User: The target is a bacterial conjugal transfer protein, or possibly one domain of it, with this sequence: MFNDWFVLLKKLSKNNYSTKDIICPECGQKNIECIFVGNSTTHIGYLPIWCRSCNKGIQISRVEIPKKVNMIEFGDLEAIKNMIPSFEHIVPK

The starting binder is a nanobody, numbered sequentially along its chain: QVQLVESGGGLVQAGGSLRLSCAASGSDFFFALMGWYRQAPGKQREVVATSMNGGRTDYADSVKGRFTISRDNDKNTVDLQMNNLKPEDTADYYCRAGVSIAGSPDLDYWGQGTQVTVSS

Structure prediction before any mutation:
Amino acid sequence: MFNDWFVLLKKLSKNNYSTKDIICPECGQKNIECIFVGNSTTHIGYLPIWCRSCNKGIQISRVEIPKKVNMIEFGDLEAIKNMIPSFEHIVPK
Amino acid sequence: QVQLVESGGGLVQAGGSLRLSCAASGSDFFFALMGWYRQAPGKQREVVATSMNGGRTDYADSVKGRFTISRDNDKNTVDLQMNNLKPEDTADYYCRAGVSIAGSPDLDYWGQGTQVTVSS
Repeated sequence: MFNDWFVLLKKLSKNNYSTKDIICPECGQKNIECIFVGNSTTHIGYLPIWCRSCNKGIQISRVEIPKKVNMIEFGDLEAIKNMIPSFEHIVPK
Repeated sequence: QVQLVESGGGLVQAGGSLRLSCAASGSDFFFALMGWYRQAPGKQREVVATSMNGGRTDYADSVKGRFTISRDNDKNTVDLQMNNLKPEDTADYYCRAGVSIAGSPDLDYWGQGTQVTVSS
């Protein structure tokens, strides 16, 4: 359910976006991954979050990227392609 | 389900101050772009101030230095402190929450508004 992904987002934000011990709301496995993609000067970008096991997730756009988290530059197309799979986007009903 | 409820409007003399508050319920809007908009009689609705999830803010030129947006993600609220009010600040003030989600139309929620009247 999409609202479960929002609860997960809030949990991540309070723990520096560490995915350790984070349970996928779709399949129940501890295989959540996320990485900010954005502009390192403005710290504006997007955040894909997905489960390695069931390949489902969400992507939130137009977000502020915390300064102490890892991020990929918008222009680093090879890093984006290599680190972020094509996953099924769960959306609001 | 999702509700935004504004409070704090009223009548105030020019040069005075007023604090508007917006409480969100029915969902967590931690990643929402929160904002205050206003609409004066006979005019188009305009943005007053916005606040991103990490505290980045933006203001309309006409209110810079006088208005301050602040948000409390734990209380799920966004406030607008309005100082040195002028008669041209008279308007209905609306709270807005927006979330951009890939693969979906944006989630976009509005409150019902609170009236601010600034007398000379």

Where does it sit?

Reply: Its CDR1 lies against the target helix carrying F6, L9, K10 and S13. CDR2 meets the target's I44, V63 and E64, while CDR3 forms backbone hydrogen bonds with the target strand at Q59 and S61 and reaches toward P92. All structures and outcomes here are computed, with effects on binding inferred from predicted complexes rather than measured.

User: The first trial is L107P, in CDR3. What happens?

Reply: L107 rests against the target's F6 and P92. The variant scores below the starting design, which remains the current lead. Proline makes no consistent contact, and although the binder's S100 and D106 gain polar links to the target's R62, these apparently cannot make up for leucine's hydrophobic reach.

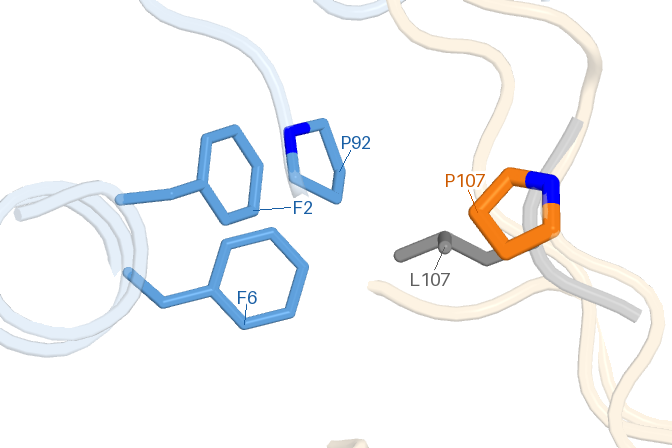
L107P near the target's F2, F6 and P92, with the old side chain gray, the new one orange and target residues blue. Throughout, dashed lines are the polar contacts of just the one model drawn; only those that persist from model to model count as bonds in the text.

User: How about N53R in CDR2 with S100T in CDR3?

Reply: N53 touches the target's E64 and hydrogen-bonds to its backbone, while S100 pairs backbone to backbone with the target's S61. The pair scores about level with the current lead and is not kept. Threonine preserves the pairing, which needs no particular side chain. Arginine gives up the E64 contacts and sits near the target's like-charged K10, perhaps offset by rearranged CDR1 contacts.

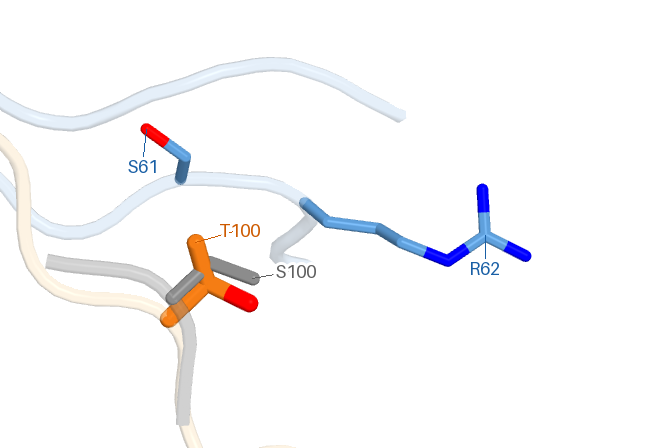
S100T beside the target's S61 and R62.

User: What about N53D with G103L?

Reply: N53 again starts on the target's E64, and G103, in CDR3, only grazes the target's H89 and V91. The result is essentially a tie, so the current lead stays. Aspartate merely brushes the target's S13, Y17 and E64, whereas leucine settles against H89. A loss in one loop may cancel a gain in the other.

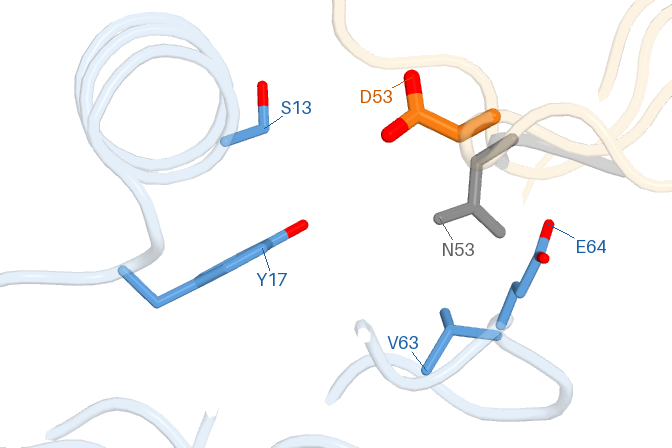
N53D with the target's S13, Y17, V63 and E64.

User: And M52N alone?

Reply: This CDR2 methionine lies across the target's I44, V63 and E64. The substitution scores much like the current lead and is set aside. Asparagine hydrogen-bonds to E64 and the binder's R56 forms a salt bridge with it, but the backbone bonds from binder positions 54 to 56 disappear. It looks like an even trade between two ways of holding E64.

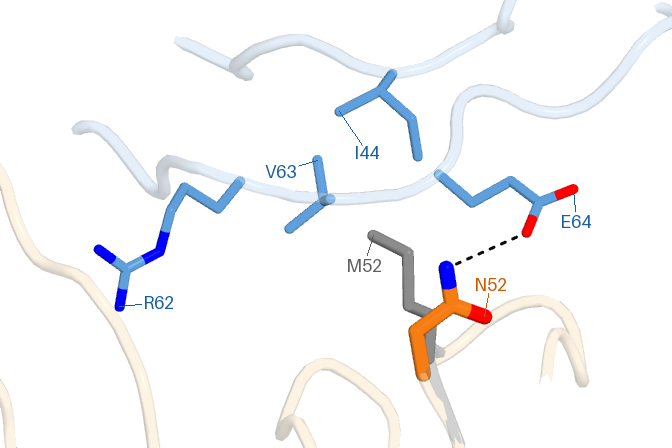
M52N among the target's I44, R62, V63 and E64.

User: What does S100W do?

Reply: S100 lies against the target's S61, joined to it through the backbone. Tryptophan scores on a par with serine, leaving the current lead unchanged. It keeps the pairing and also leans on the target's R62. There seems to be room for bulk here, but little reward.

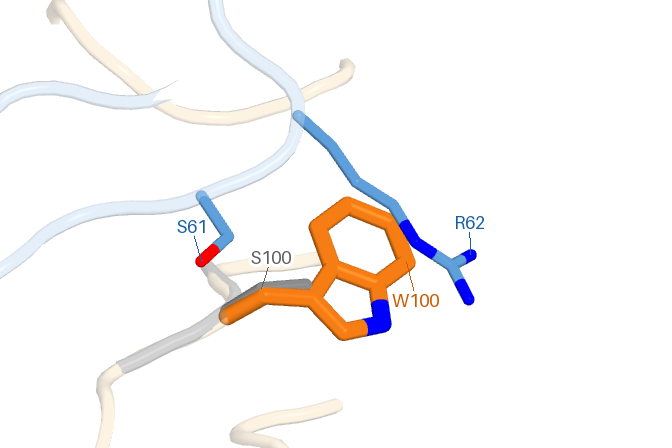
S100W next to the target's S61 and R62.

User: What comes of F29S, in CDR1?

Reply: F29 has no consistent contact with the target. This variant scores above the current lead and replaces it. Serine touches the target's F6, and its backbone hydrogen-bonds to K10. The binder's F30, A32 and N73 gain contacts with the target's L9, V63 and K10 respectively, while its F31 loses several. Removing an idle ring probably lets the loop reseat against the helix.

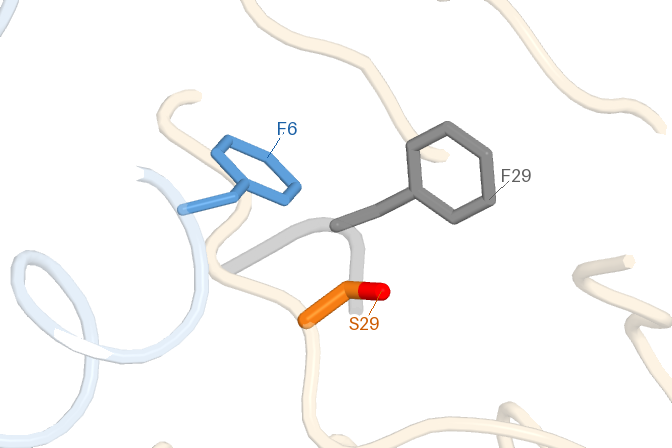
F29S beside the target's F6.

User: Next are L33I in CDR1 and G54V in CDR2. How do they fare?

Reply: L33 makes no lasting target contact, and G54 offers only a backbone hydrogen bond to the target's E64. Together they score above the current lead, and both are carried forward. Isoleucine stays off the interface, while valine keeps the bond and adds packing against the target's E64 and P66. That extra surface may outweigh a few contacts lost elsewhere, though neither substitution is tested alone.

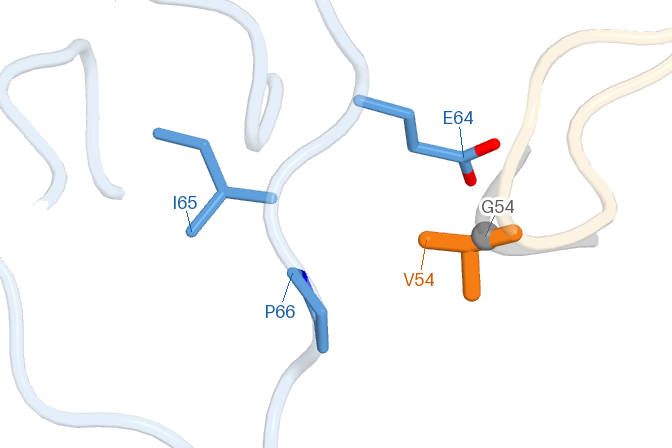
G54V with the target's E64, I65 and P66.

User: What about F30L with A32P, both in CDR1?

Reply: F30 touches the target's F6, L9 and S13, and A32 touches V63. The pair scores above the current lead and takes its place. Leucine lies against the target's L9 and K10, and proline spans F6, L9 and V63. The binder's S27 now hydrogen-bonds to the target's N3, D28 forms a salt bridge with K10, and S29 trades its bond to K10 for one to the backbone of F6. A slimmer side chain and a stiffer loop plausibly fit the helix more closely, but the credit cannot be divided.

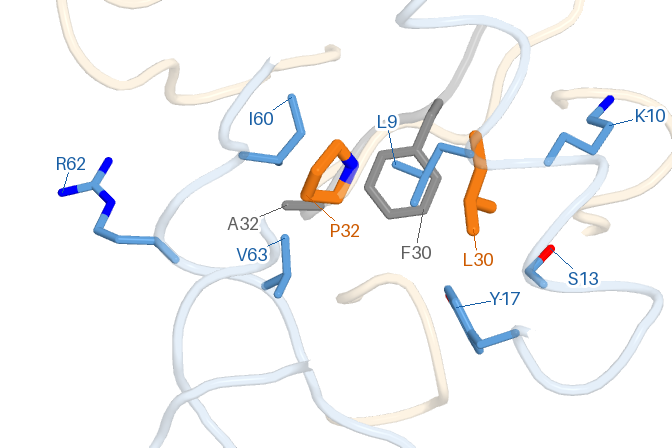
F30L and A32P near the target's L9, K10, S13 and V63.

User: And V54Y with L107F?

Reply: V54 contacts the target's E64 and P66, and L107 now touches just P92. This variant scores far below the current lead and is dropped. Tyrosine adds hydrogen bonds to the target's S13 and Y17, and phenylalanine still meets P92. However, the binder's P32 leaves the target's F6, V99 leaves I60, and D74 loses its salt bridge with K14. The larger rings may push the binder out of position.

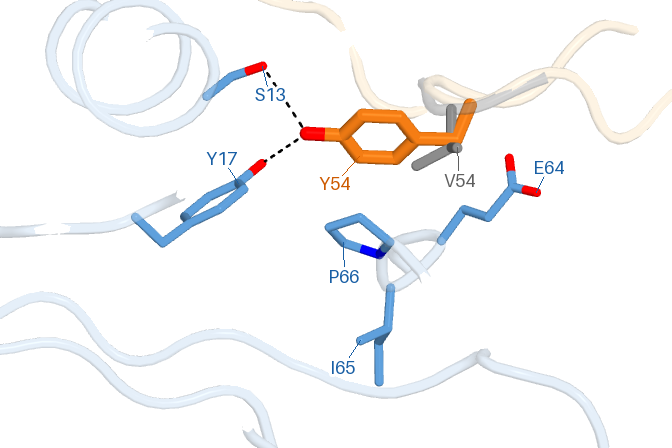
V54Y among the target's S13, Y17, E64, I65 and P66.

User: How does S27Y with L107D turn out?

Reply: S27 hydrogen-bonds to the target's N3, and L107 rests on P92. The combination scores well below the current lead, a large drop. Neither new residue holds a contact, and the binder's S29 and V99 slip off the target's V7 and I60. Tyrosine is probably too long for serine's bond, and charged aspartate is a poor partner for a proline ring. Either could drive the loss.

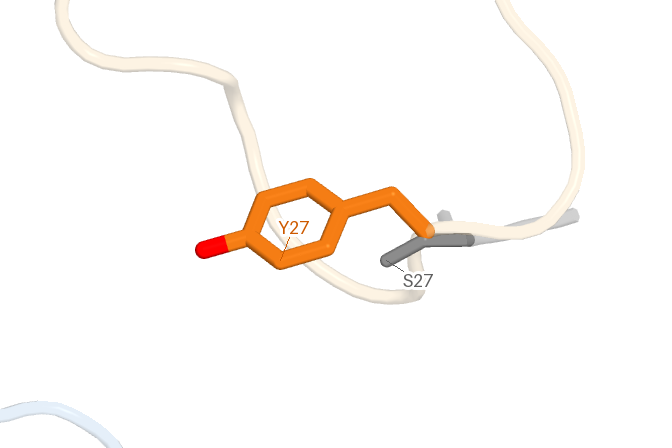
S27Y, with the earlier binder overlaid on the new pose and no target residue near enough to draw.

User: What about G55I in CDR2 with I101R in CDR3?

Reply: The backbone of G55 bonds to the target's E64, and I101 sits against the target's F2 and P92. The variant scores far below the current lead, and the prediction cannot place it reliably. With no new contacts to read, any reason is conjecture: isoleucine may strain a turn that suits glycine, or arginine may bring charge into a nonpolar patch.

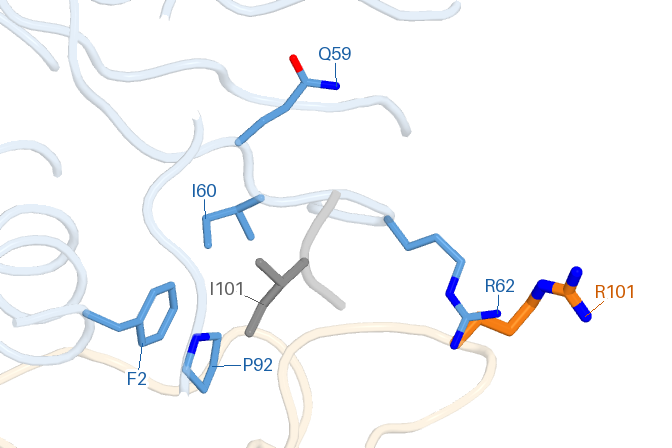
I101R, overlaid on the earlier design's pose, near the target's F2, R62 and P92.

User: What does P32R do by itself?

Reply: P32 nestles against the target's F6, L9 and V63. Arginine scores far below it, so the current lead holds. The binder shifts, putting the new side chain against the target's similarly positive R62, and CDR1 loses its polar links to the target's N3, F6 and K10. A long, charged residue seems ill suited to this hydrophobic spot.

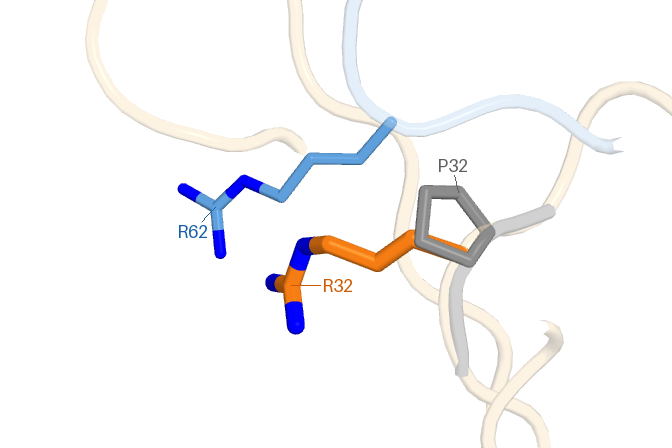
P32R beside the target's R62, with the earlier binder overlaid on the new pose.

User: And M52K with N53Y?

Reply: M52 covers the target's I44, V63 and E64, and N53 bonds to the backbone of E64. Against the current lead, the pair scores far below, and no trustworthy binding arrangement emerges. Earlier variants tolerate changes at both positions, so neither original residue looks indispensable. Lysine's charge near the target's I44 and V63, or tyrosine's bulk, could be the trouble.

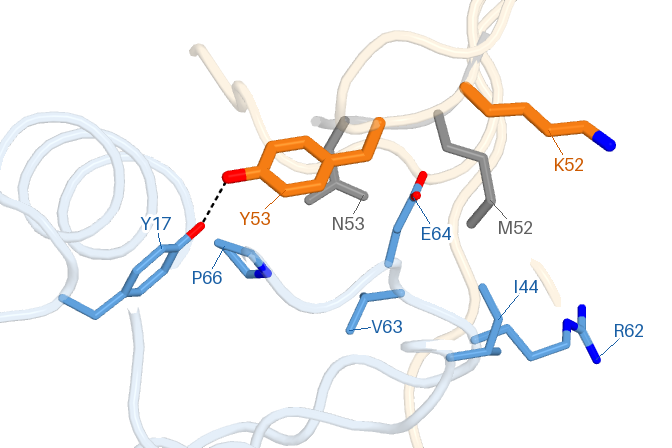
M52K and N53Y near the target's Y17, I44, R62, V63 and E64.

User: How about D28W, in CDR1?

Reply: D28 forms a salt bridge with the target's K10. The substitution scores far below the current lead. Tryptophan only skims the target's F6 and V7, and the binder's S27, S29 and L30 each lose a contact with the helix. The charge pair probably helps anchor the loop, though the ring's size may also disturb it.

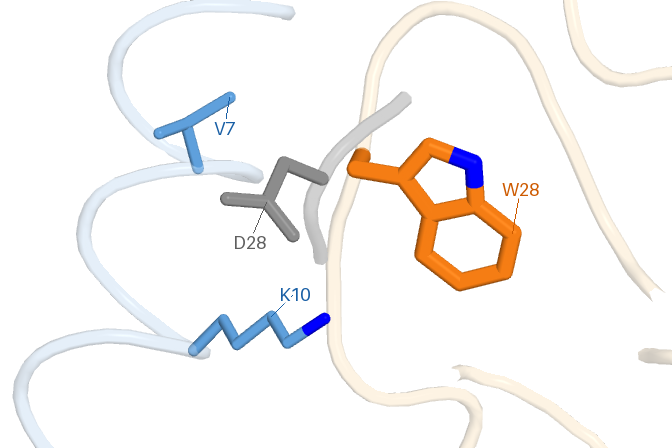
D28W near the target's V7 and K10.

User: What happens with S29F and L30A?

Reply: S29 touches the target's F6 and V7 and bonds to the backbone of F6, while L30 lies against L9 and K10. This pair scores a long way below the current lead. Phenylalanine retains only the F6 packing and alanine only K10, and the binder's S27, P32 and D74 also lose contacts. That agrees with the earlier preference for serine at 29, although uncovering the target's L9 may contribute too.

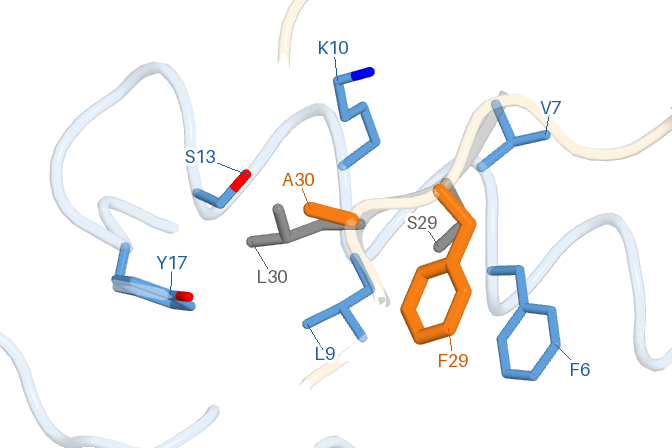
S29F and L30A along the target's F6, V7, L9, K10 and S13.

User: What about P32V with N53E?

Reply: P32 meets the target's F6, L9 and V63, and N53 meets E64. The variant scores far below the current lead, with its placement too uncertain to interpret. Valine is nonpolar but lacks proline's backbone constraint, and glutamate could repel the target's E64. The earlier tie involving N53D, however, cautions against blaming charge alone.

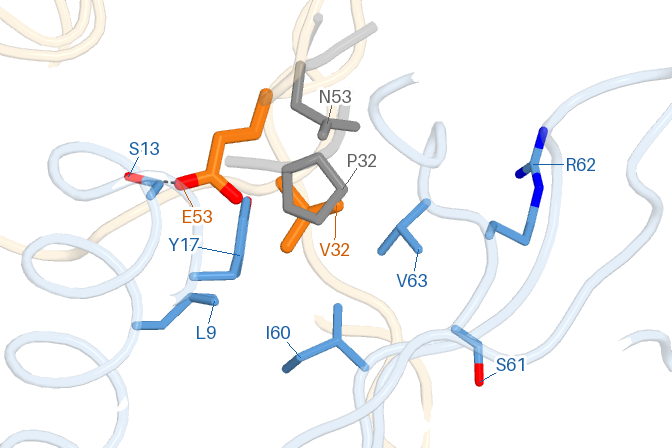
P32V and N53E near the target's L9, Y17, R62 and V63.

User: And P32Y alone?

Reply: It replaces the same proline lying against the target's F6, L9 and V63. Tyrosine scores below the current lead, though less severely than arginine. It keeps only V63, and the binder's S27 and S29 lose the target's N3 and V7, while D28 gains some packing on K10. Proline's compact, rigid shape seems to matter beyond mere hydrophobicity.

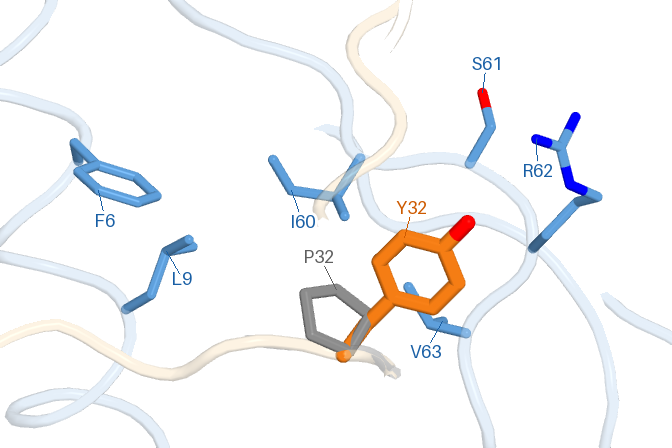
P32Y among the target's F6, L9, R62 and V63.

User: Which design comes out best overall?

Reply: The one carrying F29S, F30L, A32P, L33I and G54V. It scores far above the start, and its interface is predicted with confidence.

Its sequence is: QVQLVESGGGLVQAGGSLRLSCAASGSDSLFPIMGWYRQAPGKQREVVATSMNVGRTDYADSVKGRFTISRDNDKNTVDLQMNNLKPEDTADYYCRAGVSIAGSPDLDYWGQGTQVTVSS

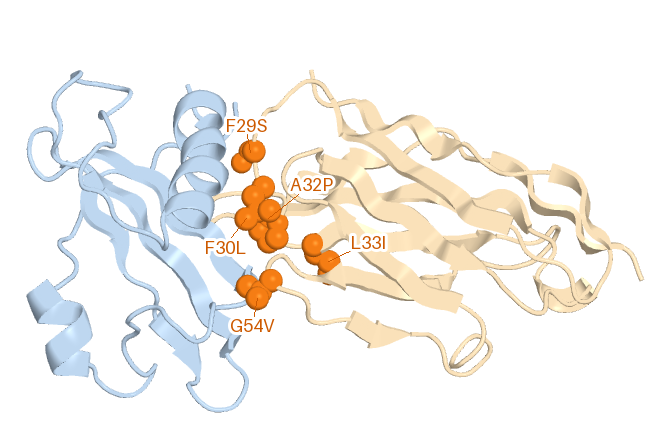
The whole final complex, with the target pale blue, the binder pale orange and side chains that differ from the start as orange spheres.

User: So what does this target want from a binder?

Reply: The predictions favor a compact CDR1 fitted to the target's helix: serines at binder positions 27 and 29 for hydrogen bonds, aspartate at 28 facing the target's K10, leucine at 30 against L9, and proline at 32 across F6, L9 and V63. Framework residues N73, D74 and N76 add polar contacts with the target's K10, and D74 also pairs with K14.

In CDR2, they favor a backbone at 54 to 56 that bonds to the target's E64, with valine at 54 reaching P66 and glycine retained at 55. In CDR3, positions 100 and 102 pair with the target strand through their backbones, so the side chain at 100 can vary. Nonpolar V99, I101 and L107 cover the target's F6, I60, F2 and P92, while the binder's D106 pairs with R62.

The predictions most clearly discourage tryptophan at 28, phenylalanine at 29, arginine or tyrosine at 32, and proline at 107. On the weaker evidence of paired substitutions, they also argue against bulky rings at 27, 53 and 54, and against charges where 52, 101 and 107 meet nonpolar target surface.